Biochemist: The target is a bacterial BrnT family toxin: MKIIWDESKRQSNIVRHGLDFAQAHMVFAGSTFTFEDTRMDYGEQRFVTIGLLDGVVVIVHTESTDEIRIISMRKATKNEQRLYFKNLYG

The starting nanobody, numbered sequentially along its chain, is: DVQLVESGGGLVQPGGSLRLSCAASGFTDSIGNMGWFRQAPGKEREFIGAIKLANNSLYYAVSEKGRFTISRDNSKNTLYLQMNSLRPEDTAVYYCAASRDRKLRRLREDDVDYWGQGTLVTVSS

Modelled complex:
Amino acid sequence: MKIIWDESKRQSNIVRHGLDFAQAHMVFAGSTFTFEDTRMDYGEQRFVTIGLLDGVVVIVHTESTDEIRIISMRKATKNEQRLYFKNLYG
Amino acid sequence: DVQLVESGGGLVQPGGSLRLSCAASGFTDSIGNMGWFRQAPGKEREFIGAIKLANNSLYYAVSEKGRFTISRDNSKNTLYLQMNSLRPEDTAVYYCAASRDRKLRRLREDDVDYWGQGTLVTVSS
């Protein structure tokens, strides 16, 4: 699985959210909860993955057979944290 | 060496709910991933979602916004698909699937080592 991103979006994500796309591989390697992002018509299929990087984080991305493209990465809200732990630990 | 048997299908009115079960038997320690597919008449089989058995990671490919929920029995031999707010478009044969691959995030048909026989869900007035 190859993880890619737009470098300018990586830099702005660090400024905006304090999180680096380069660390996303650690999130995908752990326990995750993934679902399709249908909030908008993005012109492509997008996914939301909730996982761990120190705390609970939320990644918006695309996904094909061999490639994940990172779009944004942020800290999870309290509701997203609860959803994550409920689905993994009951 | 592994058998998957689905149950719980049937006729339901629009807006109704069904819970599908998939009982796994045989050499079940070999299973790394389990999931659900469906096939509507005249259409290709569609991946719904999967659960990784080692750490309960969940992947939903069809975004039904909480209408469909995958879970499993703590005994780890039974997978469930809870379907709520059913629509006529959900009419399909629903298949349980399992893969021995422990690293997969999702299932494609090519990844599946074991298929159930399918259970028919009909959503009609």

Structural biologist: Every structure and binding effect here is computed rather than measured.

Biochemist: What does A54→S + R108→Y do to the binder?

Structural biologist: A54 in CDR2 has no steady target contact, and R108 in CDR3 grazes target T65. Predicted affinity increases, making this the running best. Y108 rests against T65 and hydrogen-bonds to its backbone, while binder L58 gains contact with target L88. S54 makes no lasting contact, so tyrosine seems the likelier contributor, though neither substitution is isolated.

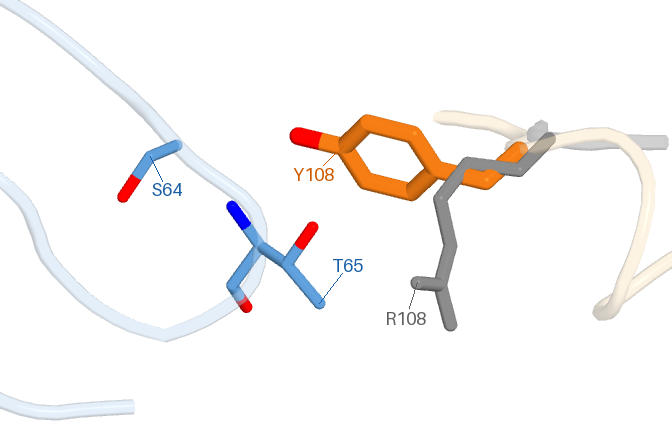
R108→Y beside target S64 and T65, with the old side chain gray, the new one orange and target residues blue. These views use one predicted model apiece and draw its polar contacts as dashes; the text goes by what most predictions agree on, which may be fewer bonds.

Biochemist: And T28→V + L104→T?

Structural biologist: Neither T28 in CDR1 nor L104 in CDR3 steadily touches the target. The result is a large predicted loss. Their replacements make no steady contacts either, leaving the drop unexplained.

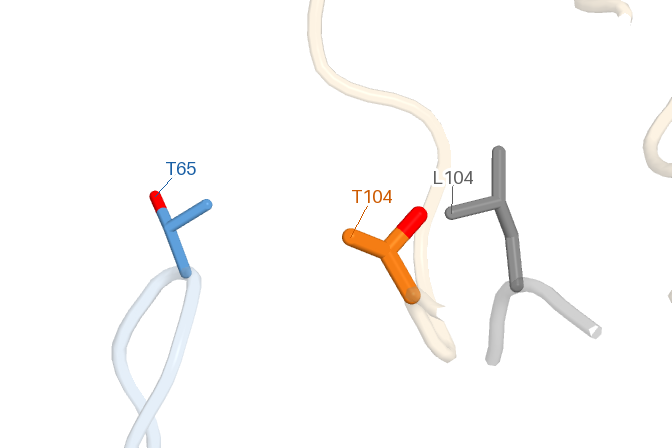
L104→T near target T65.

Biochemist: What about N56→G?

Structural biologist: N56 in CDR2 just brushes target L88. Predicted affinity decreases sharply, and no reliable binding pose emerges. Glycine may loosen the loop in this particular sequence; so faint a contact explains little.

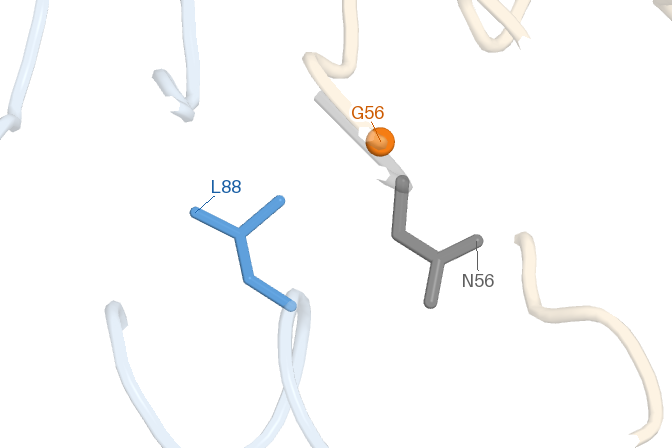
N56→G near target L88.

Biochemist: How does N55→H + S57→G + L58→S + R105→L fare?

Structural biologist: In CDR2, N55 hydrogen-bonds with target G30 and S31, and S57 with G30 and T32. L58 pairs its backbone with target T32 and T34 and nestles against F33, N87 and L88. In CDR3, R105 touches target F28, hydrogen-bonds to T34 and forms a salt bridge with E63. Replacing all four brings a large predicted loss. The pose becomes uncertain, plausibly because both hydrophobic packing and charge pairing are removed.

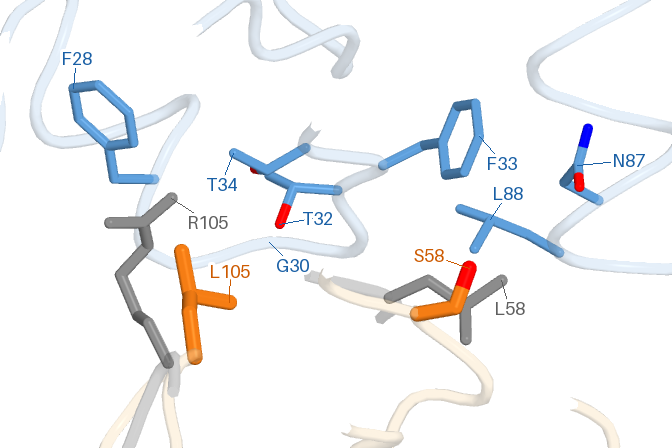
R105→L and L58→S overlaid on the earlier pose, near target F28, F33, T34 and L88.

Biochemist: What happens with I31→L + N56→G?

Structural biologist: I31 in CDR1 has no stable target contact, and N56 skims target L88. Predicted affinity falls steeply. There is no dependable pose, so I31→L apparently does not compensate for the glycine.

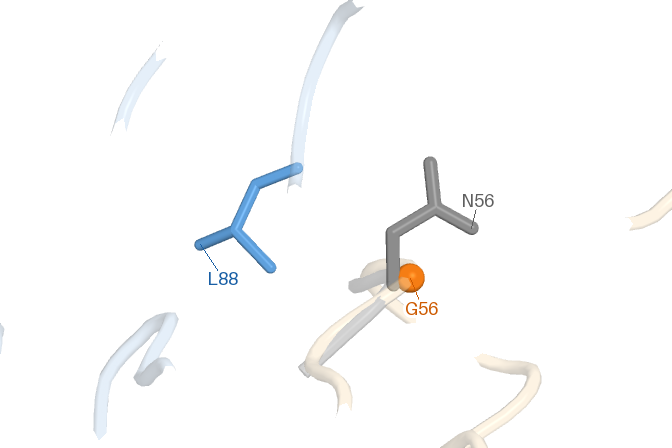
N56→G overlaid on the earlier pose, near target L88.

Biochemist: And Y59→W + Y108→Q?

Structural biologist: Y59 in CDR2 lies against target T34, F47 and E63, hydrogen-bonding to E63, while Y108 holds target T65. This design suffers a large predicted loss. W59 keeps the packing without the hydrogen bond, and Q108 has no steady contact. Either could be responsible, and an added bond from binder S57 to target T32 does not make up for it.

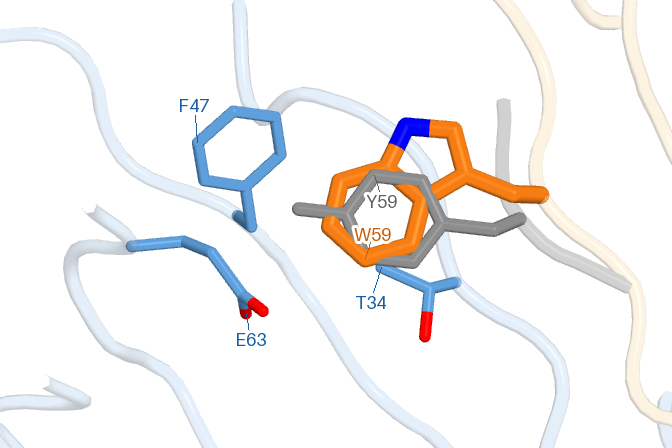
Y59→W among target T34, F47 and E63.

Biochemist: What comes of R105→S + Y108→R?

Structural biologist: R105 engages target F28, T34 and E63, and Y108 engages T65. Predicted affinity decreases greatly. S105 only grazes target M1 and E63, and R108 finds no lasting partner. Losing the salt bridge and aromatic packing probably outweighs new contacts from binder S57 and V62 to target T32 and T38, respectively.

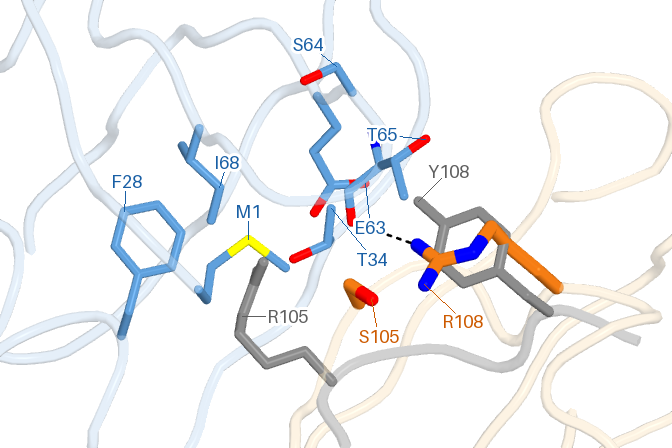
R105→S and Y108→R near target M1, F28, T34, E63 and T65.

Biochemist: How about N56→I + Y59→R?

Structural biologist: N56 lightly touches target L88, while Y59 covers target T34, F47 and E63. A large predicted loss follows, with no trustworthy pose. Arginine could in principle pair with E63, but may replace the ring's packing poorly. The branched isoleucine might also strain the loop.

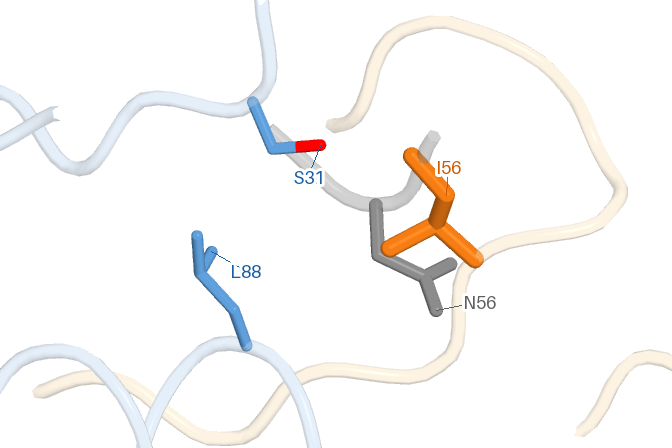
N56→I overlaid on the earlier pose, near target S31 and L88.

Biochemist: And N55→Y + R105→N?

Structural biologist: N55 bonds to the target loop at G30 and S31, and R105 reaches target F28, T34 and E63. Predicted affinity drops heavily, and the binder cannot be placed reliably. Asparagine lacks arginine's reach and charge, and tyrosine may crowd the loop, but their effects cannot be separated.

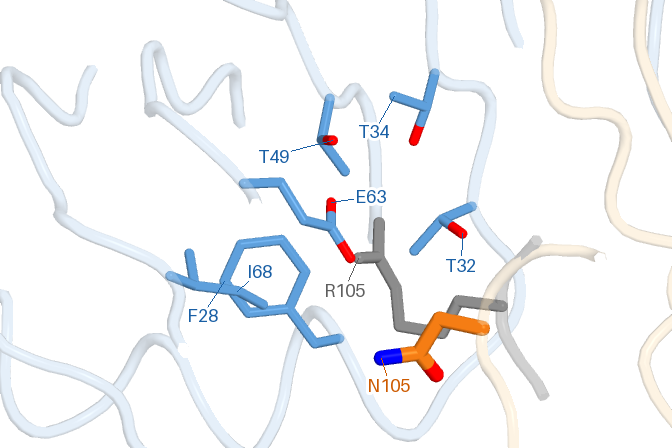
R105→N overlaid on the earlier pose, near target F28, T34 and E63.

Biochemist: What does N55→L do alone?

Structural biologist: N55 sits against target S31 and hydrogen-bonds to the backbone of G30. The predicted loss is large. L55 touches G30 and retains the bond from its own backbone to S31, but the G30 hydrogen bond disappears. Leucine is similar in size, which suggests that the polar amide is what matters.

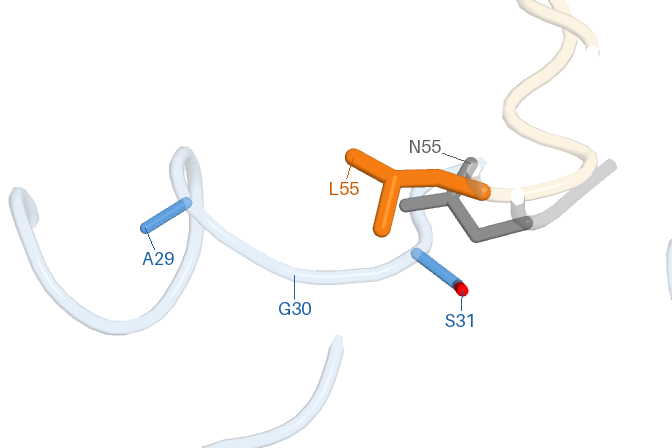
N55→L beside target A29, G30 and S31.

Biochemist: And S57→L?

Structural biologist: S57 tucks against target T32 and hydrogen-bonds to the backbone at G30 and T32. Predicted affinity decreases steeply, with no convincing pose. Leucine has no hydroxyl and is probably too bulky so close to the target's backbone.

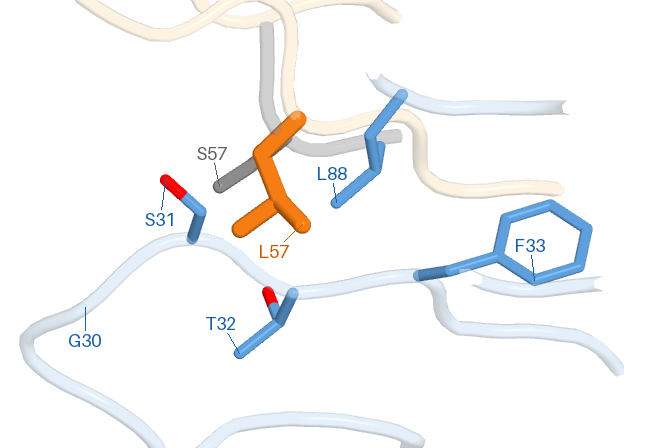
S57→L overlaid on the earlier pose, near target G30, S31 and T32.

Biochemist: What about L58→N?

Structural biologist: L58 pairs with the target strand at T32 and T34 and contacts F33, N87 and L88. The substitution gives a large predicted loss and an uncertain pose. Asparagine could still offer the same backbone bonds, so the likely problem is placing a polar amide against hydrophobic F33 and L88.

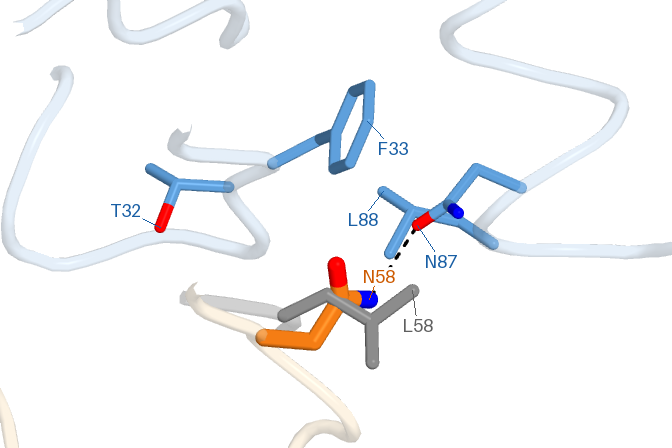
L58→N near target T32, F33, N87 and L88.

Biochemist: How does L58→Q + R105→Q compare?

Structural biologist: L58 occupies that hydrophobic patch, and R105 pairs with target E63. Predicted affinity falls far below the running best, and no reliable placement emerges. Glutamine is polar but neutral, so it presumably supplies neither leucine's nonpolar surface nor arginine's charge.

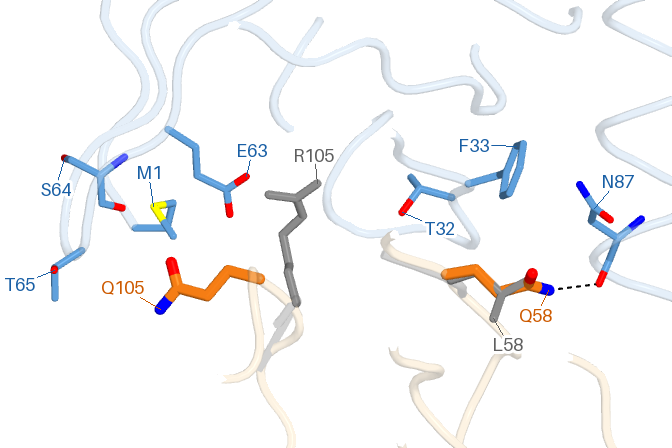
L58→Q and R105→Q near target T32, F33, E63 and N87.

Biochemist: And N55→M + N56→D + L58→I + Y59→R?

Structural biologist: On the target, N55 contacts G30 and S31, N56 brushes L88, L58 meets the F33 patch, and Y59 covers T34, F47 and E63. The outcome is a large predicted loss without a dependable pose. Giving up the amide at 55 and the ring at 59 may contribute, but isoleucine at 58 cannot be judged separately.

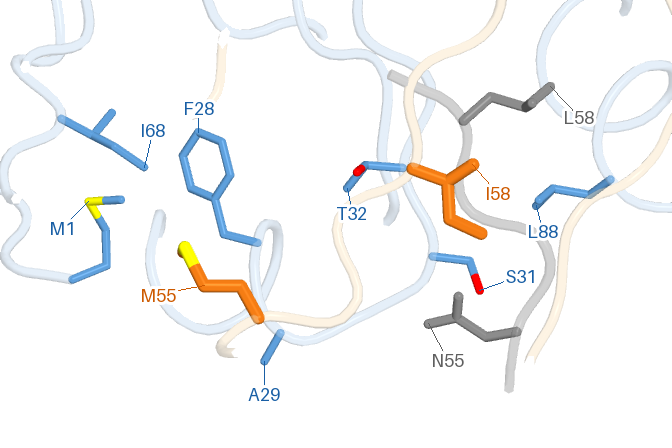
L58→I and N55→M near target F28, S31, T32 and L88.

Biochemist: What happens with D111→N?

Structural biologist: D111 in CDR3 has no steady target contact. There is a predicted gain, and this becomes the running best. N111 makes no steady contact either, although binder S57 gains a hydrogen bond to target T32. Removing a negative charge might act indirectly, but the contacts do not establish how.

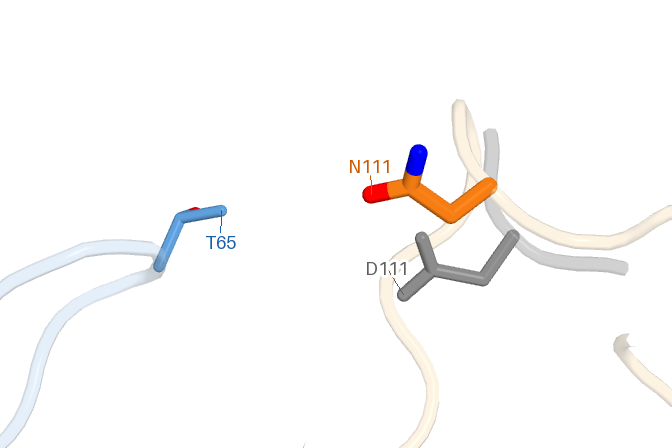
D111→N with target T65.

Biochemist: And N33→V + N56→G + L104→A + Y108→F?

Structural biologist: N33 in CDR1 has no lasting contact, while N56 and L104 graze target L88 and T65, respectively. Y108 lies on T65 and here hydrogen-bonds to the backbone of target S64. Predicted affinity increases, so all four substitutions are kept. V33 and A104 lack steady contacts, G56 still brushes L88, and binder S57 loses its added T32 bond. F108 packs against S64 and T65, suggesting that the ring suffices without a hydroxyl. Glycine at 56, costly earlier, seems to depend on its surroundings. No single substitution can take the credit.

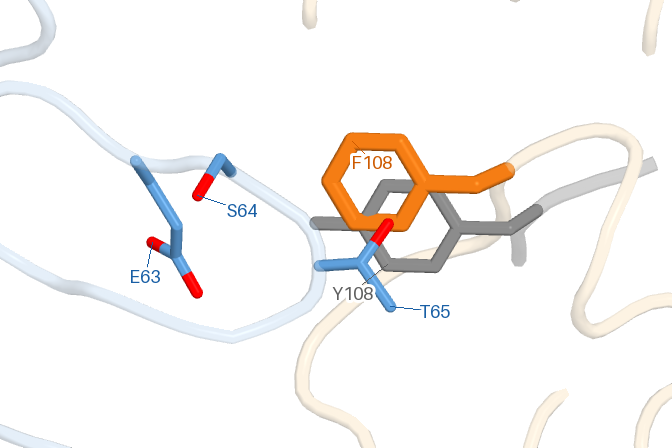
Y108→F beside target E63, S64 and T65.

Biochemist: Which design is best overall?

Structural biologist: That one, carrying N33→V + A54→S + N56→G + L104→A + R108→F + D111→N. It shows a large predicted gain over the start, with a confidently modelled interface. Its sequence is: DVQLVESGGGLVQPGGSLRLSCAASGFTDSIGVMGWFRQAPGKEREFIGAIKLSNGSLYYAVSEKGRFTISRDNSKNTLYLQMNSLRPEDTAVYYCAASRDRKARRLFEDNVDYWGQGTLVTVSS

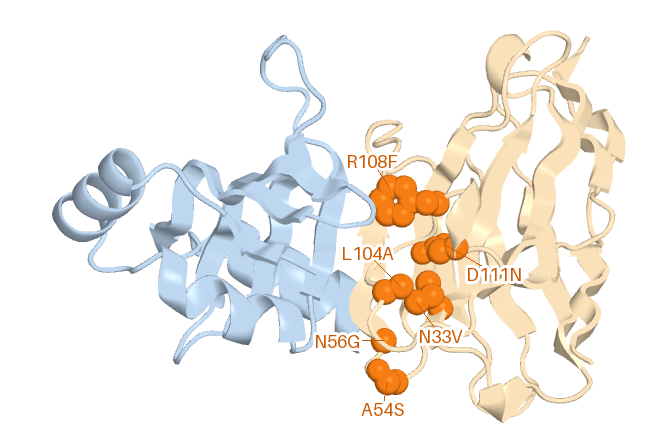
The final complex, with the target pale blue, the binder pale orange and side chains that differ from the start as orange spheres.

Biochemist: What does this target want from a binder?

Structural biologist: The predictions favor backbone pairing with the target strand from T32 to E36, through binder L58 and framework Y60, whose ring also meets target F33 and F35. They favor an amide at binder position 55 and a small hydroxyl side chain at 57 for the target's backbone, leucine at 58 for the hydrophobic patch, and tyrosine at 59 for target F47 and E63. In CDR3, they favor arginine at 105, pairing with target E63 and bonding to T32, T34 and T49, plus an aromatic ring at 108 against target S64 and T65. Neutral asparagine is preferred over aspartate at binder 111.

The clearest things to avoid are leucine at binder 55 or 57 and a polar amide at 58. Evidence for 59, 105 and 108 comes only from combined substitutions, and glycine at 56 needs judging in the context of the whole sequence.